# Tuning a helical minibinder against a DinB-like protein

The target is a DinB-like domain-containing protein from Bacillales, and the starting design is an 80-residue minibinder.

Target sequence: MNNRDILLEQLRTCRNENGWFTSMASAVKGLTQKQADWKSNEEMNSVHEIVRHLNFYNERYLNRFLELQIARPKVDSNDDTFEPQEGEEGSWSEAVGAYDRTLERWIEAVEQADDDRMNKWTGDLTHLTIHNAYHIGQIVLIRKQQGSWDKKYGVS

Starting design: SNAIISAEIQRLEDLLYELENEIDDLMMQLDPFSFFAPESLYTEEERAEVAEKESKKHRALREADVVRAEIERLKEIRAQ

A model of the two together, with the target as the first chain:
């Protein structure tokens, strides 16, 4: 198994193919906007904020991987990445859709990239997929805290 | 001439792109420290690492602002 195949497996597992942990698609399944916006206290992030935060990095790193110089809103800190960006509608449904589409685009991009690009990006993609898995774990924990998690959503 | 100004604008836009990439990388590297680890749980080494990355990020943000302002100035000159 080469680096491309490893990273594709990680990207698919994060997106919608459960592995040793639940994918995003399974982690958010059945979650309403009210549940997604729930916070256990003011210092904790909601599920919706976490997905927005992931969309921020997944989209910006994808554009860089594809060498697309797309205009970027100015962002001063990590805390800002949990807030709606300029021009976003902010709905939960849109955040989930954006996550899935961006991961689909990542999978397609990695499938089509030449070996030199894959070698250059293996380190950054490794960190990106781990970052996604890390936050998916937080999402499942939040759902357990609020009582919206059923074992049928996770790995069997 | 406008060709010279346009070439300088392109050079500055390429520099801005690289600064924005550096800022994104630093923000990503700071993520675990801002989300799950209250400052009271950091070791002295972790606090120093966070402070160094924050300082580098703030320098890159200031430099990007300077580059944006210069791009705007040159575009105004070219439009005249």
């Amino acid at each position: 198994m080469n680096n491309r195949d490893i990273l594709l497996e990680q990207l698919r597992t994060c997106r919608n193919e459960n592995g040793w942990f639940t994918s995003m698609a399974s982690a958010v399944k059945g979650l309403t906007q009210k549940q997604a916006d729930w916070k256990s206290n003011e210092e904790m992030n909601s599920v919706h904020e976490i997905v927005r935060h992931l969309n921020f990095y997944n989209e910006r790193y994808l554009n860089r991987f594809l060498e697309l110089q797309i205009a970027r809103p100015k962002v001063d800190s990590n805390d800002d990445t949990f807030e709606p960006q300029e021009g976003e509608e902010g709905s939960w449904s849109e955040a989930v859709g954006a996550y899935d589409r961006t991961l689909e685009r990542w999978i397609e991009a990695v499938e089509q990239a030449d070996d030199d690009r894959m070698n250059k990006w293996t380190g950054d993609l490794t960190h990106l997929t781990i970052h996604n898995a890390y936050h998916i774990g937080q999402i499942v924990l939040i759902r357990k805290q609020q009582g919206s998690w059923d074992k049928k959503y996770g790995v069997s | 001439s406008n060709a010279i100004i346009s070439a300088e604008i392109q050079r500055l836009e390429d520099l801005l792109y690289e600064l924005e990439n550096e800022i994104d990388d630093l923000m990503m590297q700071l993520d675990p420290f801002s989300f799950f680890a209250p400052e009271s749980l950091y070791t002295e080494e972790e606090r120093a690492e966070v402070a160094e990355k924050e300082s580098k990020k703030h320098r890159a943000l200031r430099e990007a602002d300077v580059v944006r302002a210069e791009i705007e100035r040159l575009k105004e000159i070219r439009a005249q």

The binder's first helix makes most of the contacts. Its Tyr17 rests on target Gln69, while Glu20, Asn21, Asp24 and Asp25 face target Arg60, Arg64 and Arg72. Further along, binder Met27 and Met28 lie against target Tyr57, Asp31 reaches target His53, His131 and His135, and Phe35 and Phe36 pack near target Gln138. From the second helix, Lys57 and Leu61 touch target Asp76, and Asp65 pairs with target Lys74.

All structures and binding outcomes here come from computation, not measurement. Each candidate mutates the binder and is compared with the current lead, initially the starting design.

## 1. Y17W + S34T + F35Q + F36Q

This candidate ranks better and becomes the current lead. Where binder Tyr17 met only target Gln69, the larger Trp17 also covers Asn63, Arg64, Leu68 and Arg72, with a backbone-mediated hydrogen bond to the last. The binder gives up the phenylalanines' packing and Asp31's contact with target His53, and Thr34 makes no lasting contact. The broader aromatic surface plausibly drives the predicted gain, but no mutation is isolated.

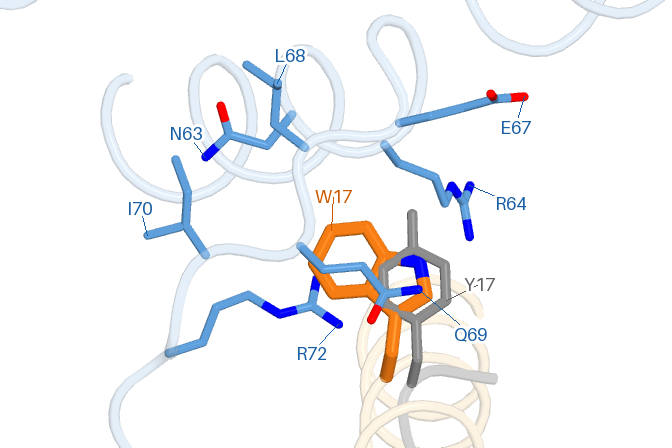
Y17W beside target Arg64, Leu68, Gln69 and Arg72, with the old side chain gray, the new one orange and target residues blue. In every panel, a dashed line is a polar contact in that particular model; the text follows the consensus of the predictions, so the two can differ.

## 2. D14N

D14N scores level with the current lead, which stays. Aspartate and asparagine both only graze target Gln69, so charge at this peripheral position seems to matter little.

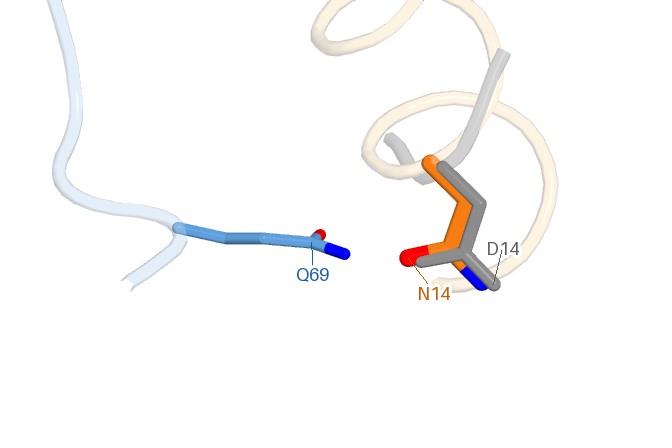
D14N near target Gln69.

## 3. E13N + N21K + R68D

The calculation strongly disfavors this combination and cannot place it reliably on the target. Binder Asn21 had packed against target Arg64 and hydrogen-bonded to Arg72, and a lysine between those positive groups may be repelled. However, binder Arg68 had touched target Lys74 and Glu13 had skimmed Gln69, so the cause could be shared.

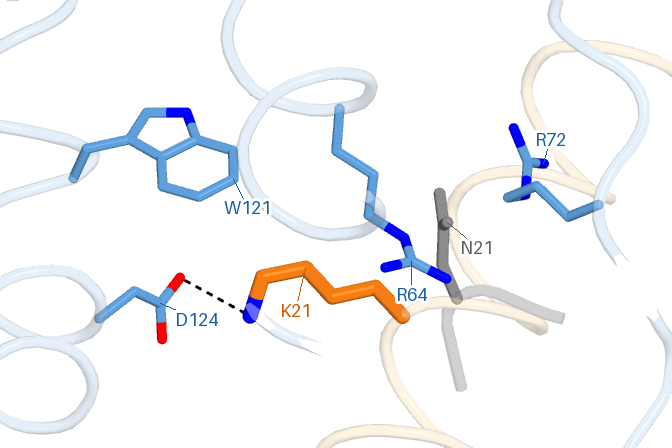
N21K with target Arg64, Arg72, Trp121 and Asp124.

## 4. W17Y + N21W + M28E

A large predicted loss follows. Binder Tyr17 keeps only target Arg64 from the tryptophan's broad footprint. Trp21 packs against target Arg64 and Trp121 but drops the hydrogen bond to Arg72, while Glu28 brings a charge to methionine's place against target Tyr57 and His131. Binder Glu20 and Asp25 lose their salt bridges, and Asp25 ends up near the like-charged target Asp124. The new bulk may disturb the charge pairing, though any of the mutations could contribute.

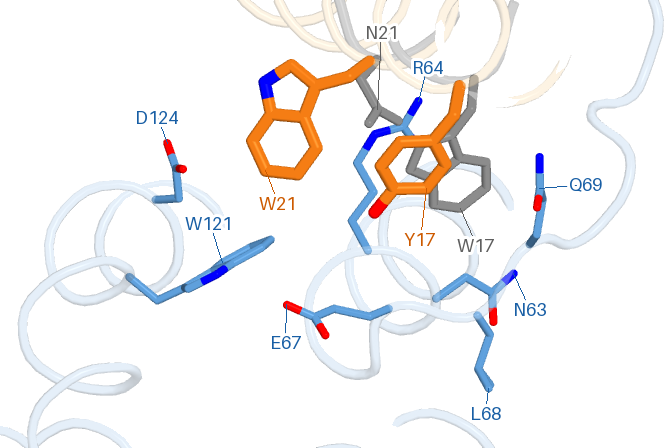
W17Y and N21W with target Arg64, Leu68, Gln69 and Trp121.

## 5. D24E + M27I + D65Y + R68M

These mutations score far below the current lead, and the binding geometry becomes uncertain. Binder Asp24 had bridged target Arg60 and Arg72, and Met27 had nestled among target Phe56, Tyr57, Val75 and Ser77. A longer acid or a branched isoleucine may fit these sites poorly. Replacing binder Asp65 and Arg68 also removes the charged groups beside target Lys74, including a salt bridge.

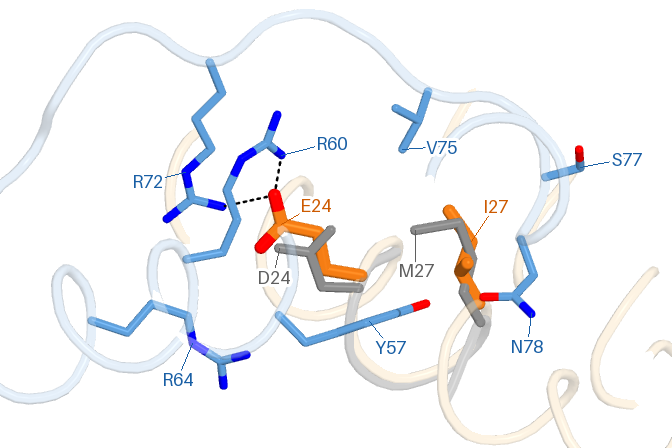
M27I and D24E with target Tyr57, Arg60, Arg72 and Val75.

## 6. D14E + E20K + D25G + L61S

This set is predicted to diminish binding sharply, and no dependable complex emerges. Lys20 reverses a charge that had paired with target Arg72. Gly25 removes the carboxylate that held target Tyr61 and Arg64, and glycine also tends to destabilize helices. Ser61 shrinks the side chain that lay against target Asp76. These seem likelier causes than the conservative change at position 14.

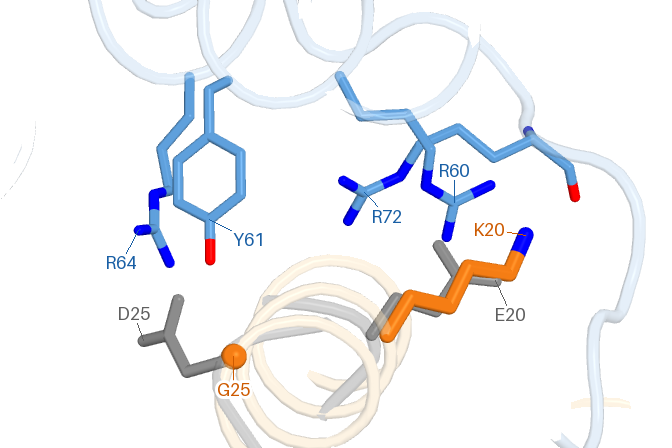
E20K and D25G, overlaid on the earlier design's pose, with target Arg60, Tyr61, Arg64 and Arg72.

## 7. N21D

N21D ranks worse, so the current lead stands. Asp21 forms salt bridges with target Arg64 and Arg72, where asparagine offered packing and a hydrogen bond. Meanwhile, binder Trp17 loses its packing on target Asn63 and Arg64 and its hydrogen bond to Arg72, picking up Ile70 instead. The new ion pairs may not repay the disturbance to their neighbor.

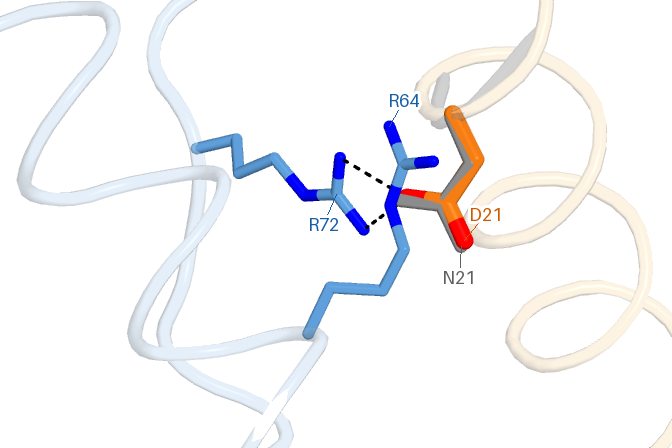
N21D with target Arg64 and Arg72.

## 8. R68E

The calculation disfavors R68E. Binder Arg68 had packed against target Lys74 despite their like charges, and glutamate replaces this with a salt bridge. That looks attractive on paper, and the contacts leave the predicted loss unexplained.

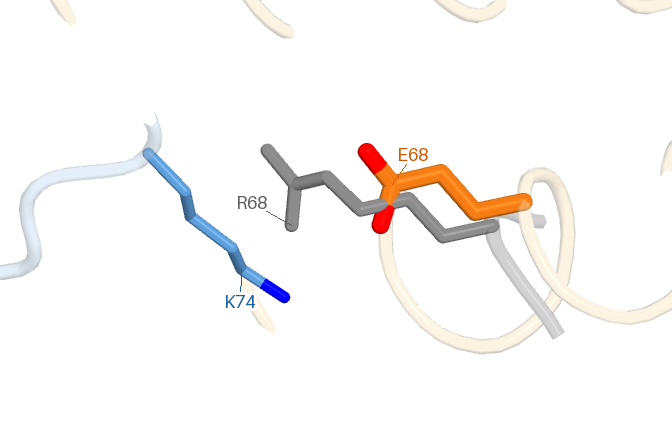
R68E beside target Lys74.

## 9. E13N + D14S + D25W + D31L

This candidate ranks far worse, with no trustworthy placement on the target. Binder positions 13 and 14 had only brushed target Gln69, but Asp25 had bonded to target Tyr61 and Arg64, and Asp31 to Asn78. Tryptophan and leucine cannot supply those carboxylate interactions, making them the more probable culprits.

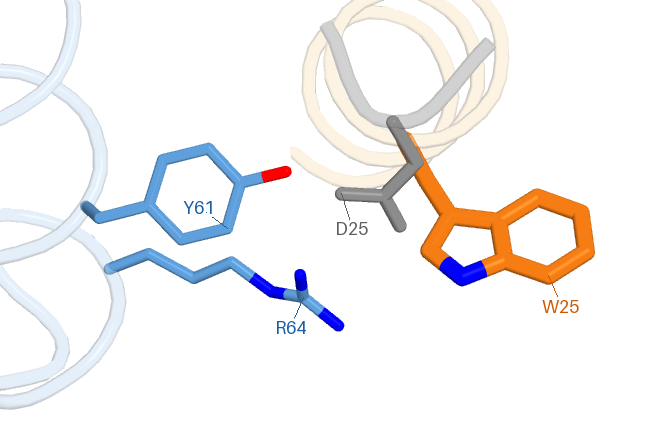
D25W with target Tyr61 and Arg64.

## 10. D14T

D14T brings a predicted gain and becomes the current lead. Threonine, like aspartate, only skims target Gln69. Nearby, binder Trp17 loses contact with target Arg72, and Glu20 loses its salt bridge to that arginine while still packing against it. The contacts do not account for the improvement, and charge removal alone is an unlikely reason, since D14N made no difference.

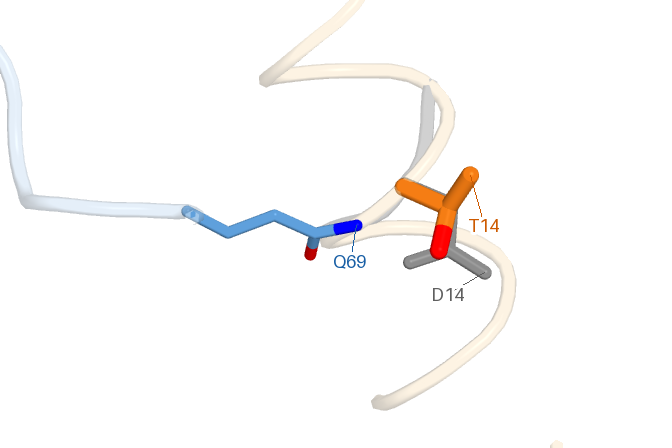
D14T near target Gln69.

## 11. D24Q + M27Q + Q35I + L61V

The result is a steep predicted loss and an unresolved binding mode. Gln24 lacks the charge that paired with target Arg60 and Arg72, and Gln27 puts a polar amide where methionine lay against target Phe56, Tyr57 and Val75. Either could be costly. Binder Gln35 had made only glancing contacts and Leu61 had rested on target Asp76; the effects of replacing them cannot be separated out.

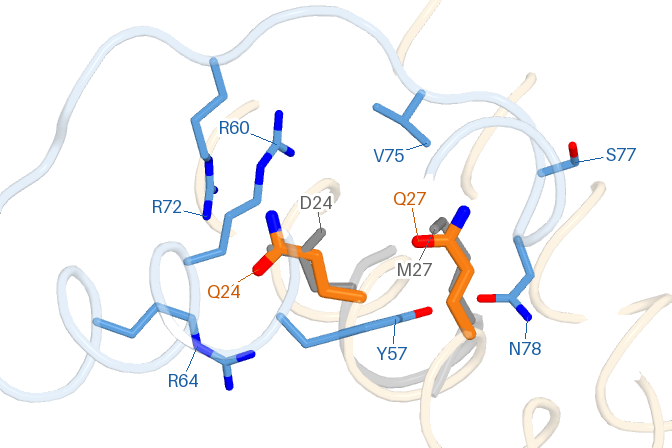
M27Q and D24Q with target Tyr57, Arg60, Arg72 and Val75.

## 12. D31N

The ranking is essentially unchanged by D31N, and the current lead is kept. Asparagine preserves aspartate's hydrogen bond and packing with target Asn78, suggesting that this contact needs a polar group but no charge.

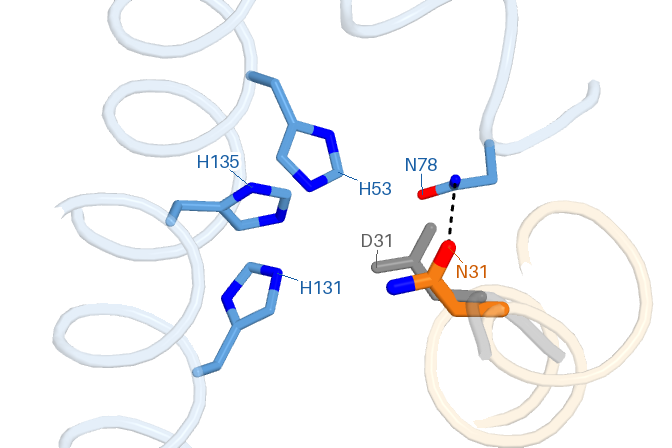
D31N with target His53, Asn78, His131 and His135.

## 13. D24N + D25L + M27L + L61K

This combination scores far below the current lead and yields no credible pose. Asn24 and Leu25 remove the charges that paired with target Arg60, Arg72 and Arg64, a likely source of the predicted loss. Leu27 also reshapes the side chain against target Phe56 and Tyr57, and Lys61 replaces the leucine on target Asp76, but neither is tested alone.

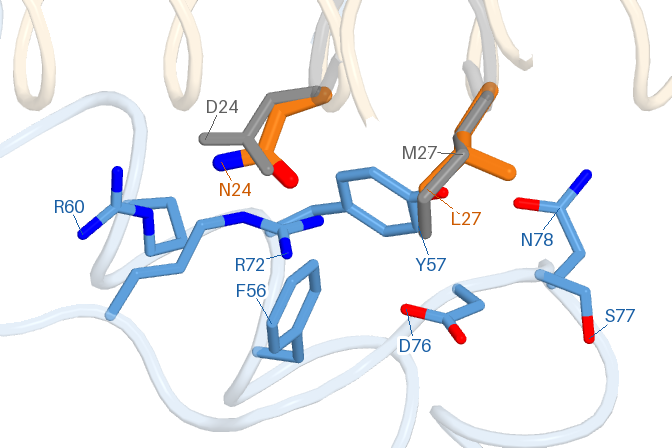
M27L and D24N, overlaid on the earlier design's pose, with target Phe56, Tyr57, Arg60 and Arg72.

## 14. I23A

I23A is strongly disfavored by the calculation. Binder Ile23 had only a marginal contact with target Arg72, and alanine has no steady one. Yet binder Met27 loses its packing on target Tyr57, and a restored salt bridge from Glu20 to target Arg72 does not compensate. Isoleucine may therefore act indirectly, bracing the residues that form the interface.

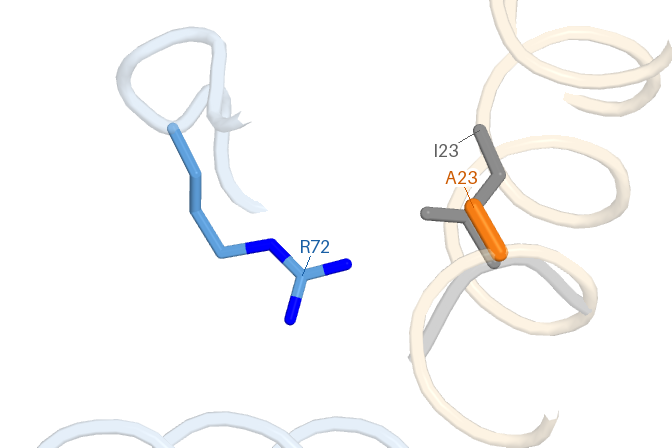
I23A near target Arg72.

## 15. E20A

Predicted binding falls steeply with E20A. Binder Glu20 had packed against target Arg72, whereas alanine merely grazes Arg60; binder Arg68 also regains contact with target Lys74. Although the current lead has no salt bridge at position 20, the side chain's packing or its negative charge near the arginines appears important.

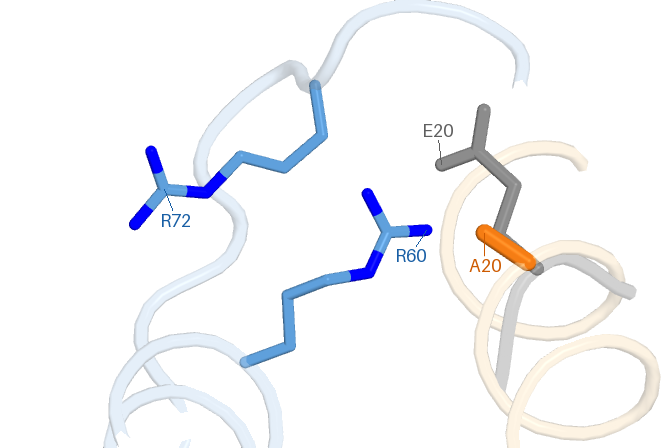
E20A with target Arg60 and Arg72.

## 16. E20D

E20D ranks on a par with the current lead and is not adopted. The shorter aspartate still packs against target Arg72. Together with the alanine result, this suggests that either acid will serve as long as it reaches that arginine.

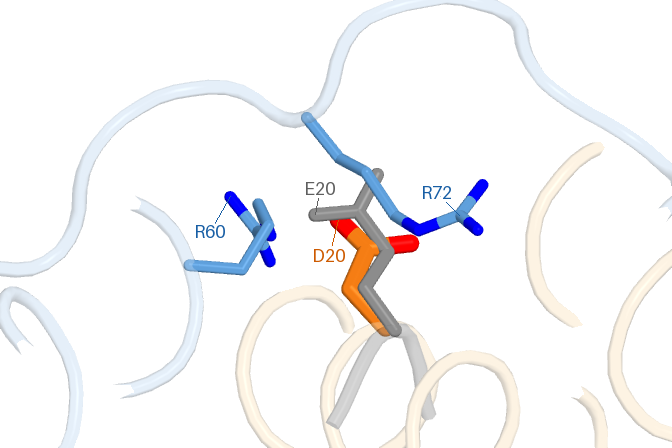
E20D with target Arg60 and Arg72.

## 17. S1G + I4E + D31E

These mutations are predicted to boost binding, and the candidate becomes the current lead. Binder Asp31 had hydrogen-bonded to target Asn78. One methylene longer, Glu31 still packs there but now hydrogen-bonds to target His53, His131 and His135. That reach is the likeliest explanation, since positions 1 and 4 make no steady target contact before or after, although their effects on the binder itself cannot be excluded.

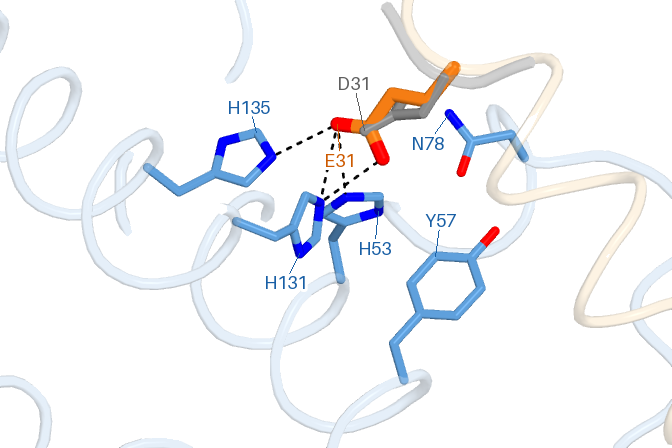
D31E with target His53, Asn78, His131 and His135.

## 18. T14N + L19K + E31Q + S40E

This candidate scores below the current lead and is set aside. Gln31 keeps the hydrogen bonds to target His53 and His131 but loses His135, so a carboxylate may suit this cluster better than an amide. Binder Met27 also loses target Asn78, and Gln35 loses target Phe82. Positions 19 and 40 stay clear of the target, but Asn14, still grazing Gln69, undoes the favored threonine and may share responsibility.

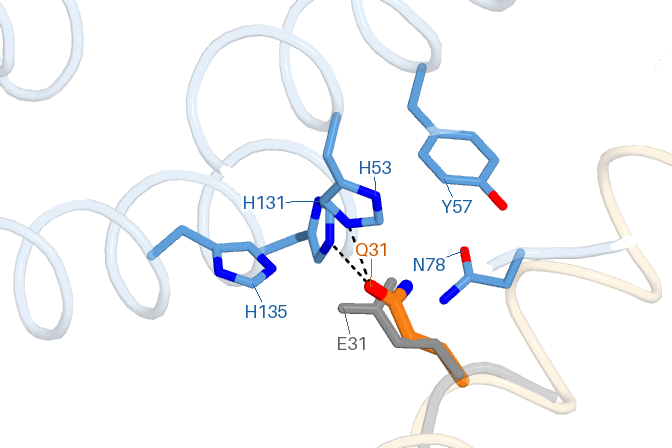
E31Q with target His53, Asn78, His131 and His135.

## What the predictions favor

Candidate 17 is the best design overall and ranks far better than the start, with a confidently predicted interface. It carries S1G + I4E + D14T + Y17W + D31E + S34T + F35Q + F36Q.

Final design: GNAEISAEIQRLETLLWELENEIDDLMMQLEPFTQQAPESLYTEEERAEVAEKESKKHRALREADVVRAEIERLKEIRAQ

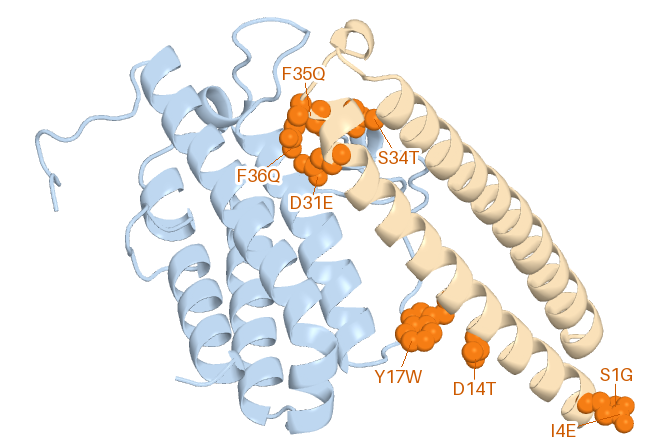
The final complex, with the target pale blue, the binder pale orange and side chains that differ from the start as orange spheres.

The predictions favor a helix that presents acids to the target's arginines: glutamate or aspartate at binder position 20 against Arg72, Asp24 between Arg60 and Arg72, and Asp25 beside Arg64 and Tyr61. Among them, neutral Asn21 is preferred to another acid. Further along, Glu31 has the length and chemistry to engage the target's histidines.

Packing flanks these polar sites. Binder Trp17 covers target Arg64, Glu67 and Gln69, while Met27 lies against target Phe56, Tyr57 and Val75, and Met28 against Tyr57 and His131. Glutamines suffice at positions 35 and 36, the first hydrogen-bonding to target Asn45 and Asp79 and the second resting on Tyr134. Binder Lys57 and Leu61 hold target Asp76. Support for most of these choices comes from combined mutations or modelled contacts alone, whereas single changes favor keeping Ile23 and Thr14 despite their slight contact.

The calculations argue against trimming position 20 or 23 to alanine and, less directly, against placing lysines by the target's arginines or replacing Asp24, Asp25 or Met27. They also discourage adding salt bridges for their own sake: those made by Asp21 and Glu68 both come with a predicted loss.